User: The target is dipeptidase E.

Target sequence: MSRVLLISNSTQHGGGYLDHCAAEIQDFLGGVGRVLFVPFALHDQDSYAAAARARFDKMGYVIDSLHEVAEPRAAVQSAQAYFIGGGNTFRLLDAMYRLEILQLMRERVAAGTPYMGSSAGSNLACTTIRTTNDMPIVQPPSFDALALVPFNLNCHYLDPNPESTHQGETRELRIQEFHEENGPYVLGLREGCMLRIENDQVQLKGTTPARLFARGQEPREFTPGDRLDFLLQPPPG

Starting minibinder sequence: MLSEEDDEIDPRAFDPDPWRRRFYVRRQLYRVYVRLHGASPFDEDPEEELNEITEGMTYRELLAYLEEVRRLRRRR

The predicted pose of the binder on its target:
């Protein structure tokens, strides 16, 4: 029943805010007229909400921003759809815990309210934010997230640079270390990539391939148009 | 007297879980870095600056950098 759209990046190089995913957002929202925007991943929430409002207005939607409402929990309970903006994933999750809205939002999405996330907002949909690349500028009370999907993401995924003389840690190494202690899938979403989850189907959308990491297996590549429904099931072993 | 919070490396930076120990090194690094570069009118966002500086660093390199930043912070 859950309807979830997980976008790697909000702005593609050479384009405007949400331009590369606007058509998918419009198709995903359908007849929804109002979207509850969650701006907590950035410090300047007023400017962020203004940018989101301007962009969604052009797509035909009204934005209510969660930081501006008198009763955040009530707003979450009554929302027609959610859009969780990008920024710092630790800051975002900390705010969600402090406002005590994680369980409410989880219940609403399970009941059919559409959820959209970009970058940090996509990580928030996962079981944990531990696969983010973000700097831990704050420490939330827990790293457990919404768990709207049973897998995890590495947004803005970057391939190893074979020309680098520095032999430091790559995104691949970080994910492999995660898998030393943790079993869930991790999908590296390159910029330009997004996942659409609805009707128990997972579709890879966008313009760039995604890289799947499964504990104990070699990474696998998937391209836009591919079905990744298996991500909704526990990994083997 | 030095800041009590950052007089020593956070003991959790030595957690057996590789993700947790990296988290705590980077968490303390951010705190000390922000204090070192606080009111500078030429500072970029400290988060963005640290992301660029620490890109690709191993855990051992991050620890060494944290110690360097802590040393510089003490001199101020």
């Amino acid at each position: 029943m859950s309807r979830v759209l997980l976008i790697s990046n909000s702005t593609q190089h050479g384009g405007g805010y949400l331009d590369h995913c606007a058509a998918e957002i419009q198709d995903f929202l359908g007849g929804v007229g109002r979207v509850l925007f969650v701006p907590f991943a950035l410090h300047d929430q007023d400017s962020y909400a203004a940018a989101a409002r301007a962009r969604f207005d052009k797509m035909g939607y009204v934005i209510d921003s969660l930081h501006e409402v008198a009763e955040p929990r009530a707003a979450v309970q009554s929302a027609q759809a959610y859009f969780i903006g990008g920024g710092n994933t630790f800051r975002l999750l900390d705010a969600m815990y402090r406002l005590e809205i994680l369980q409410l939002m989880r219940e609403r999405v399970a009941a059919g309210t559409p959820y959209m996330g970009s970058s940090a907002g996509s990580n928030l949909a996962c079981t944990t934010i531990r696969t983010t690349n973000d700097m831990p500028i704050v420490q939330p009370p827990s790293f457990d997230a919404l768990a709207l999907v049973p897998f995890n993401l590495n947004c803005h995924y970057l391939d190893p640079n074979p020309e680098s003389t520095h032999q430091g840690e790559t995104r691949e190494l970080r994910i492999q270390e995660f898998h030393e202690e943790n079993g869930p899938y991790v999908l590296g979403l390159r910029e330009g990539c997004m996942l659409r989850i609805e009707n128990d189907q997972v579709q890879l959308k966008g313009t760039t391939p995604a890289r799947l990491f499964a504990r104990g297996q070699e990474p696998r590549e998937f391209t836009p148009g591919d079905r990744l429904d298996f991500l909704l099931q526990p990994p083997p072993g | 007297m030095l800041s009590e919070e950052d007089d020593e490396i956070d003991p959790r930076a030595f957690d057996p879980d590789p993700w947790r120990r990296r988290f705590y090194v980077r968490r303390q690094l951010y705190r000390v870095y922000v204090r070192l570069h606080g009111a500078s009118p030429f500072d970029e966002d400290p988060e963005e600056e640290l992301n660029e500086i620490t890109e690709g660093m191993t855990y051992r390199e991050l620890l060494a950098y944290l110690e360097e930043v802590r040393r510089l912070r003490r001199r101020r």

Advisor: All the structures and binding effects discussed here are computed predictions, not measurements.

User: What does p.Gly56Asn do to the binder?

Advisor: Predicted binding is stronger, and this variant becomes the parent sequence. Position 56 sits in a binder loop and keeps its backbone hydrogen bond to the target's Glu169, while neighbouring Glu55 gains a salt bridge to the target's Arg171. Asparagine is less flexible than glycine and may steady the loop, though the contacts don't establish the cause.

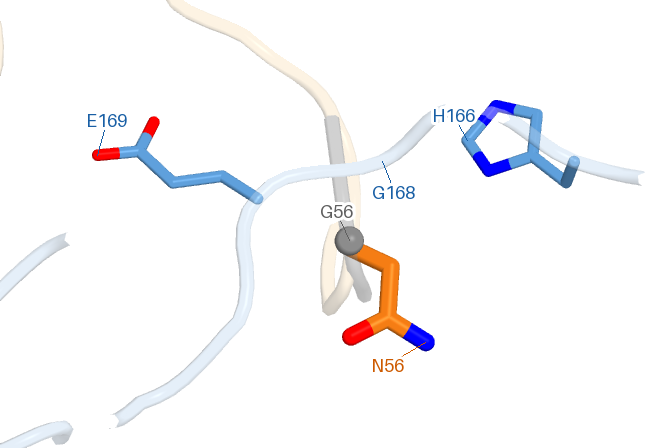
The p.Gly56Asn site near target His166, Gly168 and Glu169, with the old side chain gray, the new one orange and target residues blue. In every panel, a dashed line is a polar contact in that particular model; only those that persist from model to model count as bonds in the text.

User: What about p.Trp19Thr, p.Tyr24Ala and p.Tyr30Phe together?

Advisor: They make predicted binding much weaker, so the parent sequence stays. All three lie in the binder's first helix. Trp19 lies against the target's Arg130 and Phe143 and hydrogen-bonds to the Arg130 backbone, Tyr24 hydrogen-bonds to target Gln139, and Tyr30 rests on target Met135 and Ile137. The variant has no reliable pose. Losing two large rings is a plausible cause, but the effects can't be separated.

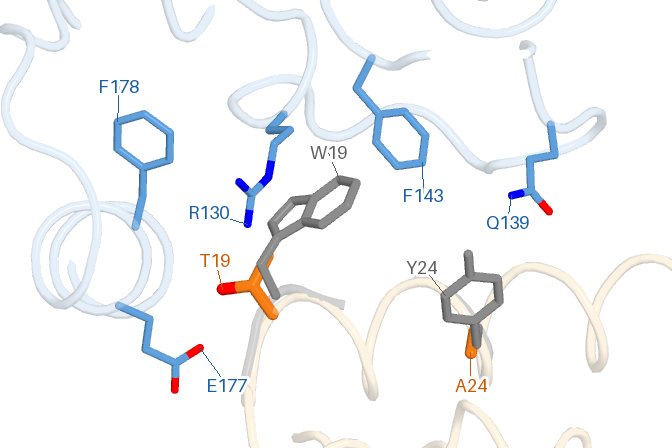
The p.Trp19Thr and p.Tyr24Ala sites, overlaid on the parent pose near target Arg130, Gln139 and Phe143.

User: And p.Tyr24Met on its own?

Advisor: Predicted binding is weaker, and the mutation is dropped. Tyrosine's hydrogen bond to the target's Gln139 disappears, and methionine, which has no hydroxyl, finds no lasting contact. The binder's Glu55 also loses its salt bridge. Position 24 seems to need a side chain that can reach and pair with Gln139.

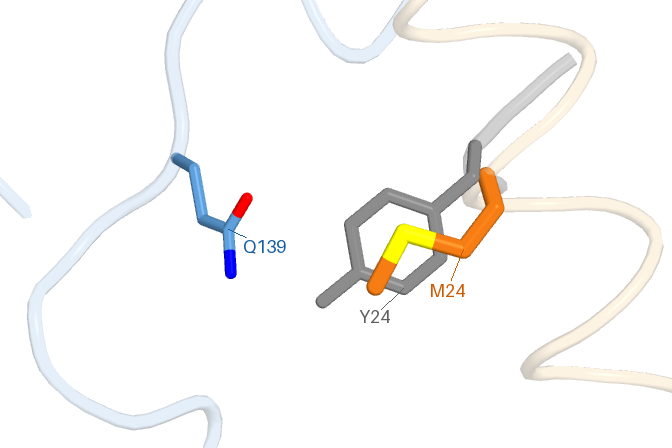
The p.Tyr24Met mutation beside target Gln139.

User: How does p.Asn51His fare?

Advisor: This variant has much weaker predicted binding and is set aside. Asn51, in the binder's second helix, sits against the target's Met135. Histidine leaves that contact and only grazes target Asp44, and the Glu55 salt bridge goes too. The bulkier ring probably fits poorly beside Met135.

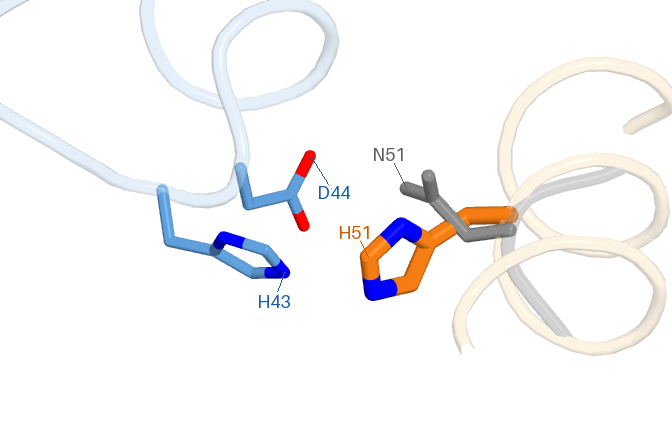
The p.Asn51His mutation near target His43 and Asp44, with the parent binder overlaid on the variant's pose.

User: What happens next door, with p.Leu50Trp?

Advisor: Predicted binding becomes much weaker, so leucine stays. The binder's Leu50 makes a hydrophobic contact with the target's Met135, whereas with tryptophan no dependable pose emerges. Both side chains are hydrophobic, which suggests that size or shape is the problem.

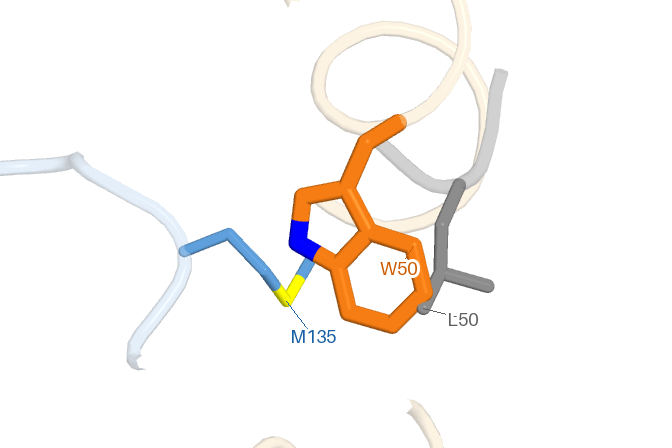
The p.Leu50Trp mutation, overlaid on the parent pose beside target Met135.

User: What is the effect of p.Glu55Asp?

Advisor: Predicted binding is essentially unchanged, and the parent sequence keeps Glu55. This second-helix glutamate forms the salt bridge to the target's Arg171. Aspartate has the same charge but is one carbon shorter and holds no steady contact. The bridge therefore seems to contribute little, and probably doesn't explain the earlier gain from Asn56.

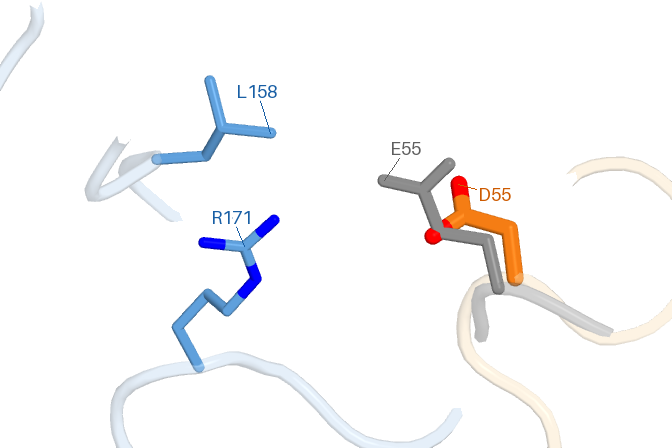
The p.Glu55Asp mutation near target Leu158 and Arg171.

User: Suppose p.Leu50Tyr, p.Thr58Glu and p.Glu61Leu are combined.

Advisor: The result is much weaker predicted binding, and none is kept. The binder shifts its pose, although Tyr50 still meets the target's Met135. Its loop residue 58 no longer rests on target Gly168, and position 61, in the third helix, loses a hydrogen bond to target His166 that leucine's side chain cannot make. Any of the three could be responsible.

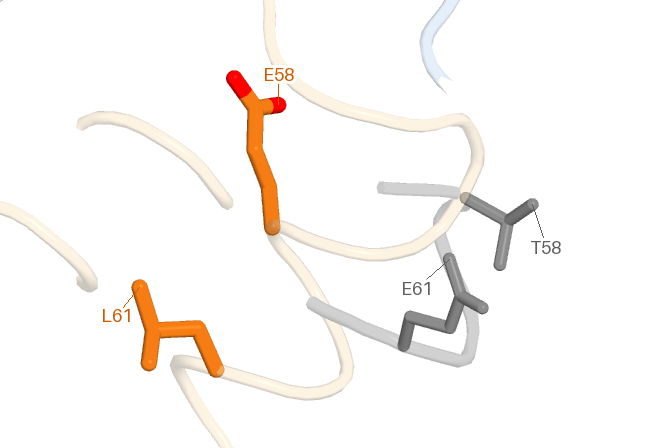
The p.Thr58Glu and p.Glu61Leu sites, with the parent binder overlaid on the variant's pose and no target residue near enough to draw.

User: What about p.Arg22Asn with p.Asn51Tyr and p.Thr54Val?

Advisor: Predicted binding is far weaker, leaving the parent sequence in place. The binder's Arg22, in the first helix, forms a salt bridge with the target's Glu169, despite lying near the like-charged target Arg174. In the second helix, Asn51 contacts target Met135 and Thr54 just brushes it. The variant cannot be placed with confidence. Removing the charge at 22 and putting another ring at 51 are both plausible causes.

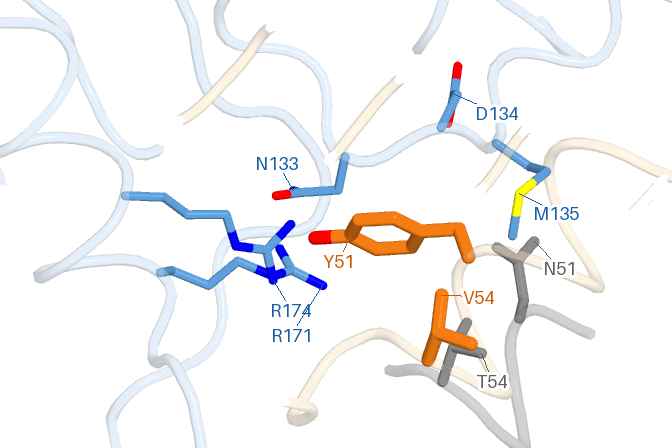
The p.Asn51Tyr and p.Thr54Val sites, overlaid on the parent pose near target Asn133, Asp134 and Met135.

User: How do p.Trp19Thr, p.Leu50Ala and p.Tyr59His do as a set?

Advisor: They give weaker predicted binding and are not carried forward. Thr19 still touches the target's Arg130, but lacks tryptophan's hydrogen bond and trades target Phe143 for Phe178. Ala50 still reaches target Met135, while position 59, in the third helix, loses a faint contact with target Glu169.

Elsewhere, the binder's Asp17 gains a contact with target Glu181, but its Tyr24–Gln139, Arg26–Asn133 and Glu55–Arg171 links to the target are lost. A pose evidently survives smaller residues at 19 and 50, though with fewer polar links.

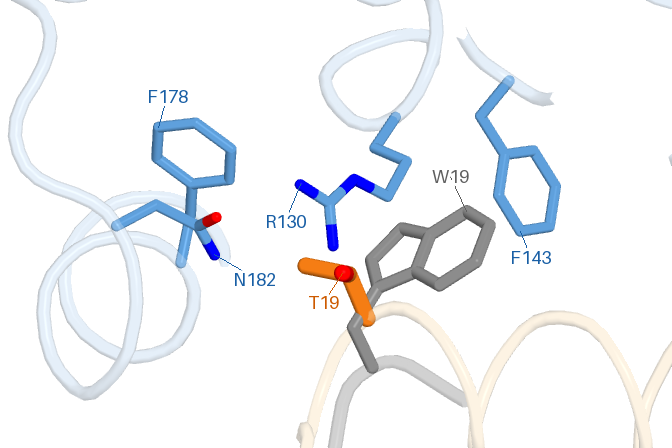
The p.Trp19Thr mutation near target Arg130, Phe143 and Phe178.

User: And p.Arg27Tyr, p.Leu50Phe and p.Asn56Asp?

Advisor: With these, predicted binding is much weaker, so the parent sequence stands. The binder's Arg27, in the first helix, hydrogen-bonds to the backbone of target Pro136 and Ile137 and lies against Pro136 and Val138. Leu50 and Asn56 contact target Met135 and Glu169, respectively. No credible pose is found for the variant. Tyrosine cannot match arginine's several hydrogen-bond donors, Phe50 adds bulk, and Asp56 brings negative charge near Glu169, so each might contribute.

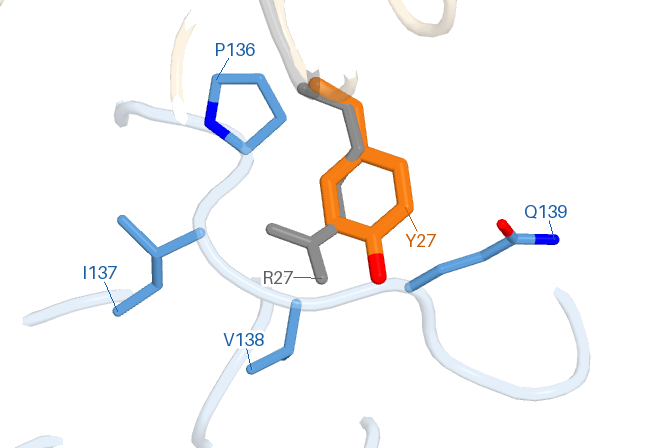
The p.Arg27Tyr mutation beside target Pro136, Ile137, Val138 and Gln139.

User: What comes of p.Arg12His, p.Arg26Gln and p.Leu50Ala?

Advisor: Much weaker predicted binding rules this variant out. The binder's Arg12, in a loop, only skims the target's Gln139. Arg26, in the first helix, hydrogen-bonds to the backbone of target Asn133 and Asp134 and lies along Met135 and Pro136. The variant's placement is uncertain. Since an earlier variant with Ala50 keeps a pose, the shorter, uncharged Gln26 is a reasonable suspect, though it isn't tested alone.

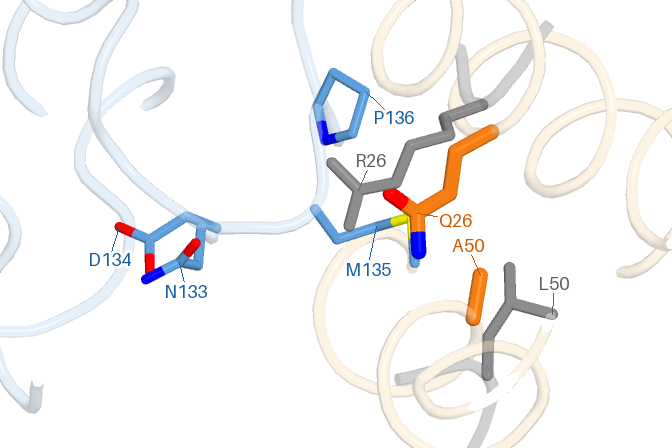
The p.Arg26Gln and p.Leu50Ala sites, overlaid on the parent pose near target Asn133, Asp134, Met135 and Pro136.

User: What does p.Phe23Arg do?

Advisor: It leaves predicted binding much weaker, and phenylalanine is retained. From the binder's first helix, Phe23 nestles among the target's Phe90, Pro136, Gln139 and Phe143. With arginine there is no trustworthy pose, probably because this largely nonpolar patch suits an aromatic ring and offers a charge little compensation for leaving water.

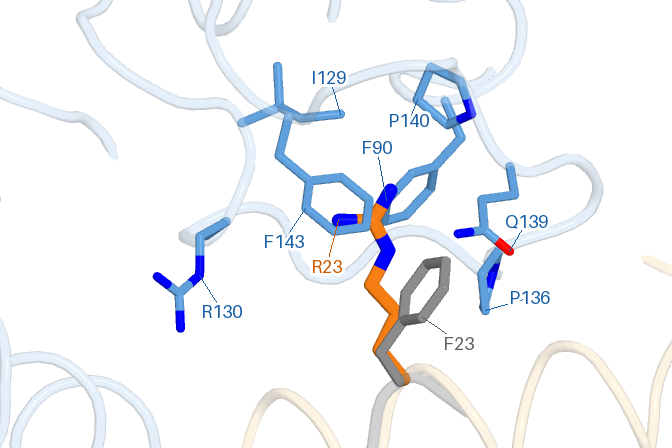
The p.Phe23Arg mutation, overlaid on the parent pose among target Phe90, Pro136, Gln139 and Phe143.

User: What about p.Tyr24Ala by itself?

Advisor: Predicted binding is much weaker, so Tyr24 stays. Alanine loses the hydrogen bond to the target's Gln139 and makes no stable contact, and a new contact between binder Trp19 and target Phe90 doesn't compensate. Methionine loses the same bond at less cost, hinting that bulk matters too. This mutation could account for much of the loss in the earlier triple variant containing it.

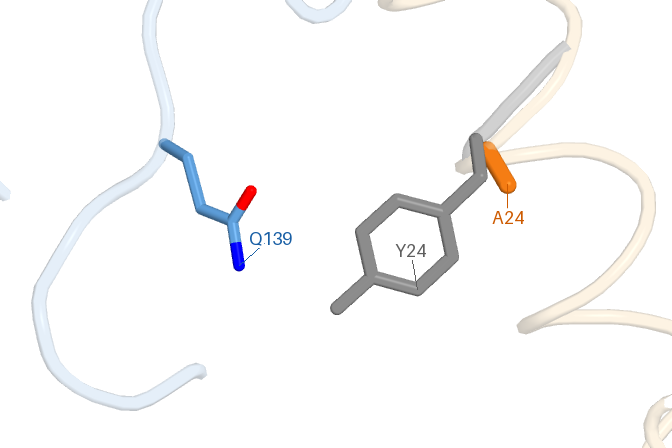
The p.Tyr24Ala mutation beside target Gln139.

User: How about p.Pro18Glu, p.Arg22Glu and p.Phe23Ile?

Advisor: Together they make predicted binding far weaker and are discarded. In the parent sequence these first-helix residues meet the target's Glu177, its Glu169 and its Phe90 patch, respectively. The variant has no well-defined pose. Each new glutamate would face a target glutamate, and isoleucine may fill the patch less well than a ring, but their shares are unknown.

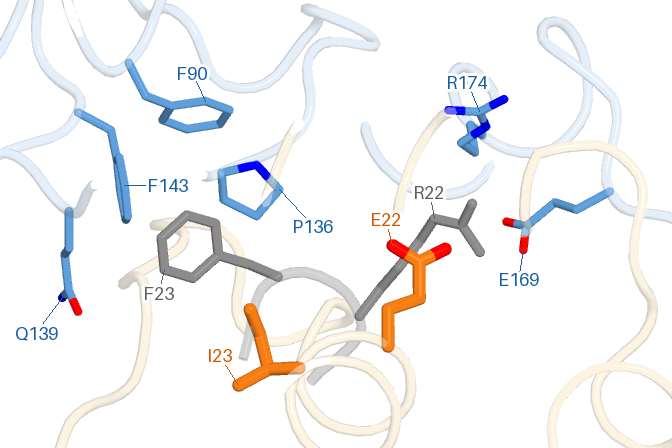
The p.Phe23Ile and p.Arg22Glu sites, overlaid on the parent pose near target Phe90, Phe143, Glu169 and Arg174.

User: And p.Arg22Tyr, p.Arg27Val and p.Tyr30Val?

Advisor: Predicted binding is much weaker here, and the parent sequence is unchanged. No convincing pose remains. Tyr22 cannot form the salt bridge to the target's Glu169, Val27's side chain cannot hydrogen-bond to the target backbone, and Val30 offers less surface to target Met135 and Ile137. The losses may add up.

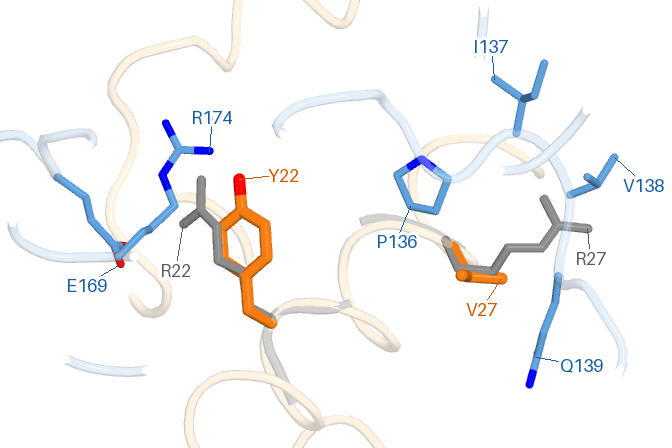
The p.Arg27Val and p.Arg22Tyr sites, overlaid on the parent pose near target Pro136, Ile137, Glu169 and Arg174.

User: What do p.Tyr30Phe, p.Phe42Asp and p.Pro46Lys do together?

Advisor: Predicted binding is stronger, and all three enter the parent sequence. Phe30 keeps tyrosine's contacts with the target's Met135 and Ile137, so the hydroxyl appears dispensable. In a binder loop, Phe42 has no steady contact, whereas Asp42 touches target His43 and forms a salt bridge with target Arg91. Position 46, in the second helix, has no lasting contact either way.

The binder's Glu44 also gains a salt bridge to Arg91 and a hydrogen bond to the His43 backbone, while its Asp17 loses a salt bridge to target Arg130. The new acidic contacts may explain the gain, but no mutation is isolated.

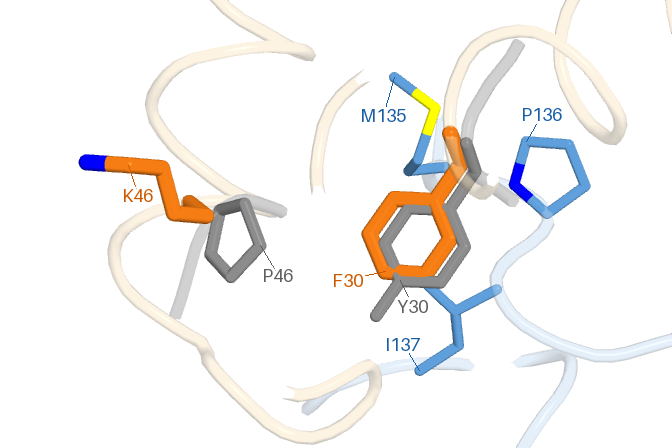
The p.Tyr30Phe and p.Pro46Lys sites, with target Met135, Pro136 and Ile137.

User: Which design is best overall, and what does this target want?

Advisor: The best carries p.Tyr30Phe, p.Phe42Asp, p.Pro46Lys and p.Gly56Asn. Its predicted binding is much stronger than the starting design's, and its interface is modelled with confidence.

Final sequence: MLSEEDDEIDPRAFDPDPWRRRFYVRRQLFRVYVRLHGASPDDEDKEEELNEITENMTYRELLAYLEEVRRLRRRR

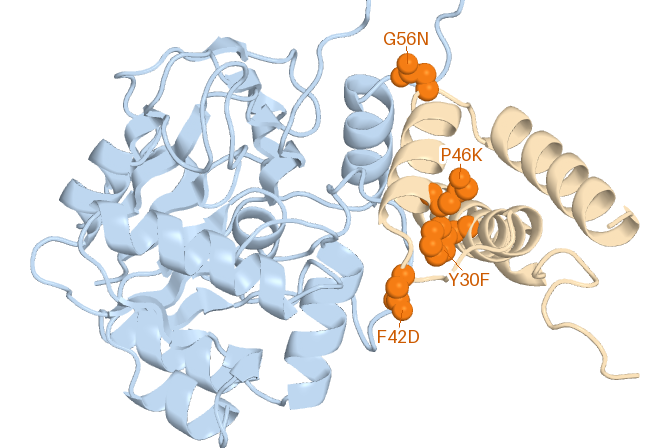
The final complex, with the target pale blue, the binder pale orange and side chains that differ from the start as orange spheres.

The predictions favor a binder that grips the target's loop from Asn133 to Gln139 with two helices. Single mutations support keeping aromatic Phe23 in the Phe90 patch, Tyr24 hydrogen-bonded to Gln139, and moderately sized Leu50 and Asn51 against Met135. They also favor Asn56 over glycine in the loop beside Glu169.

Combined variants suggest, less directly, keeping Trp19 against Arg130 and Phe143, Arg22 paired with Glu169, Arg26 and Arg27 bonded to the target backbone, a ring at 30, and acidic residues at 42 and 44 facing Arg91. The Glu55 salt bridge appears optional. The predictions argue against a charge at 23, losing the tyrosine at 24, bulky rings at 50 or 51 and, more tentatively, acidic side chains facing the target's Glu169 or Glu177.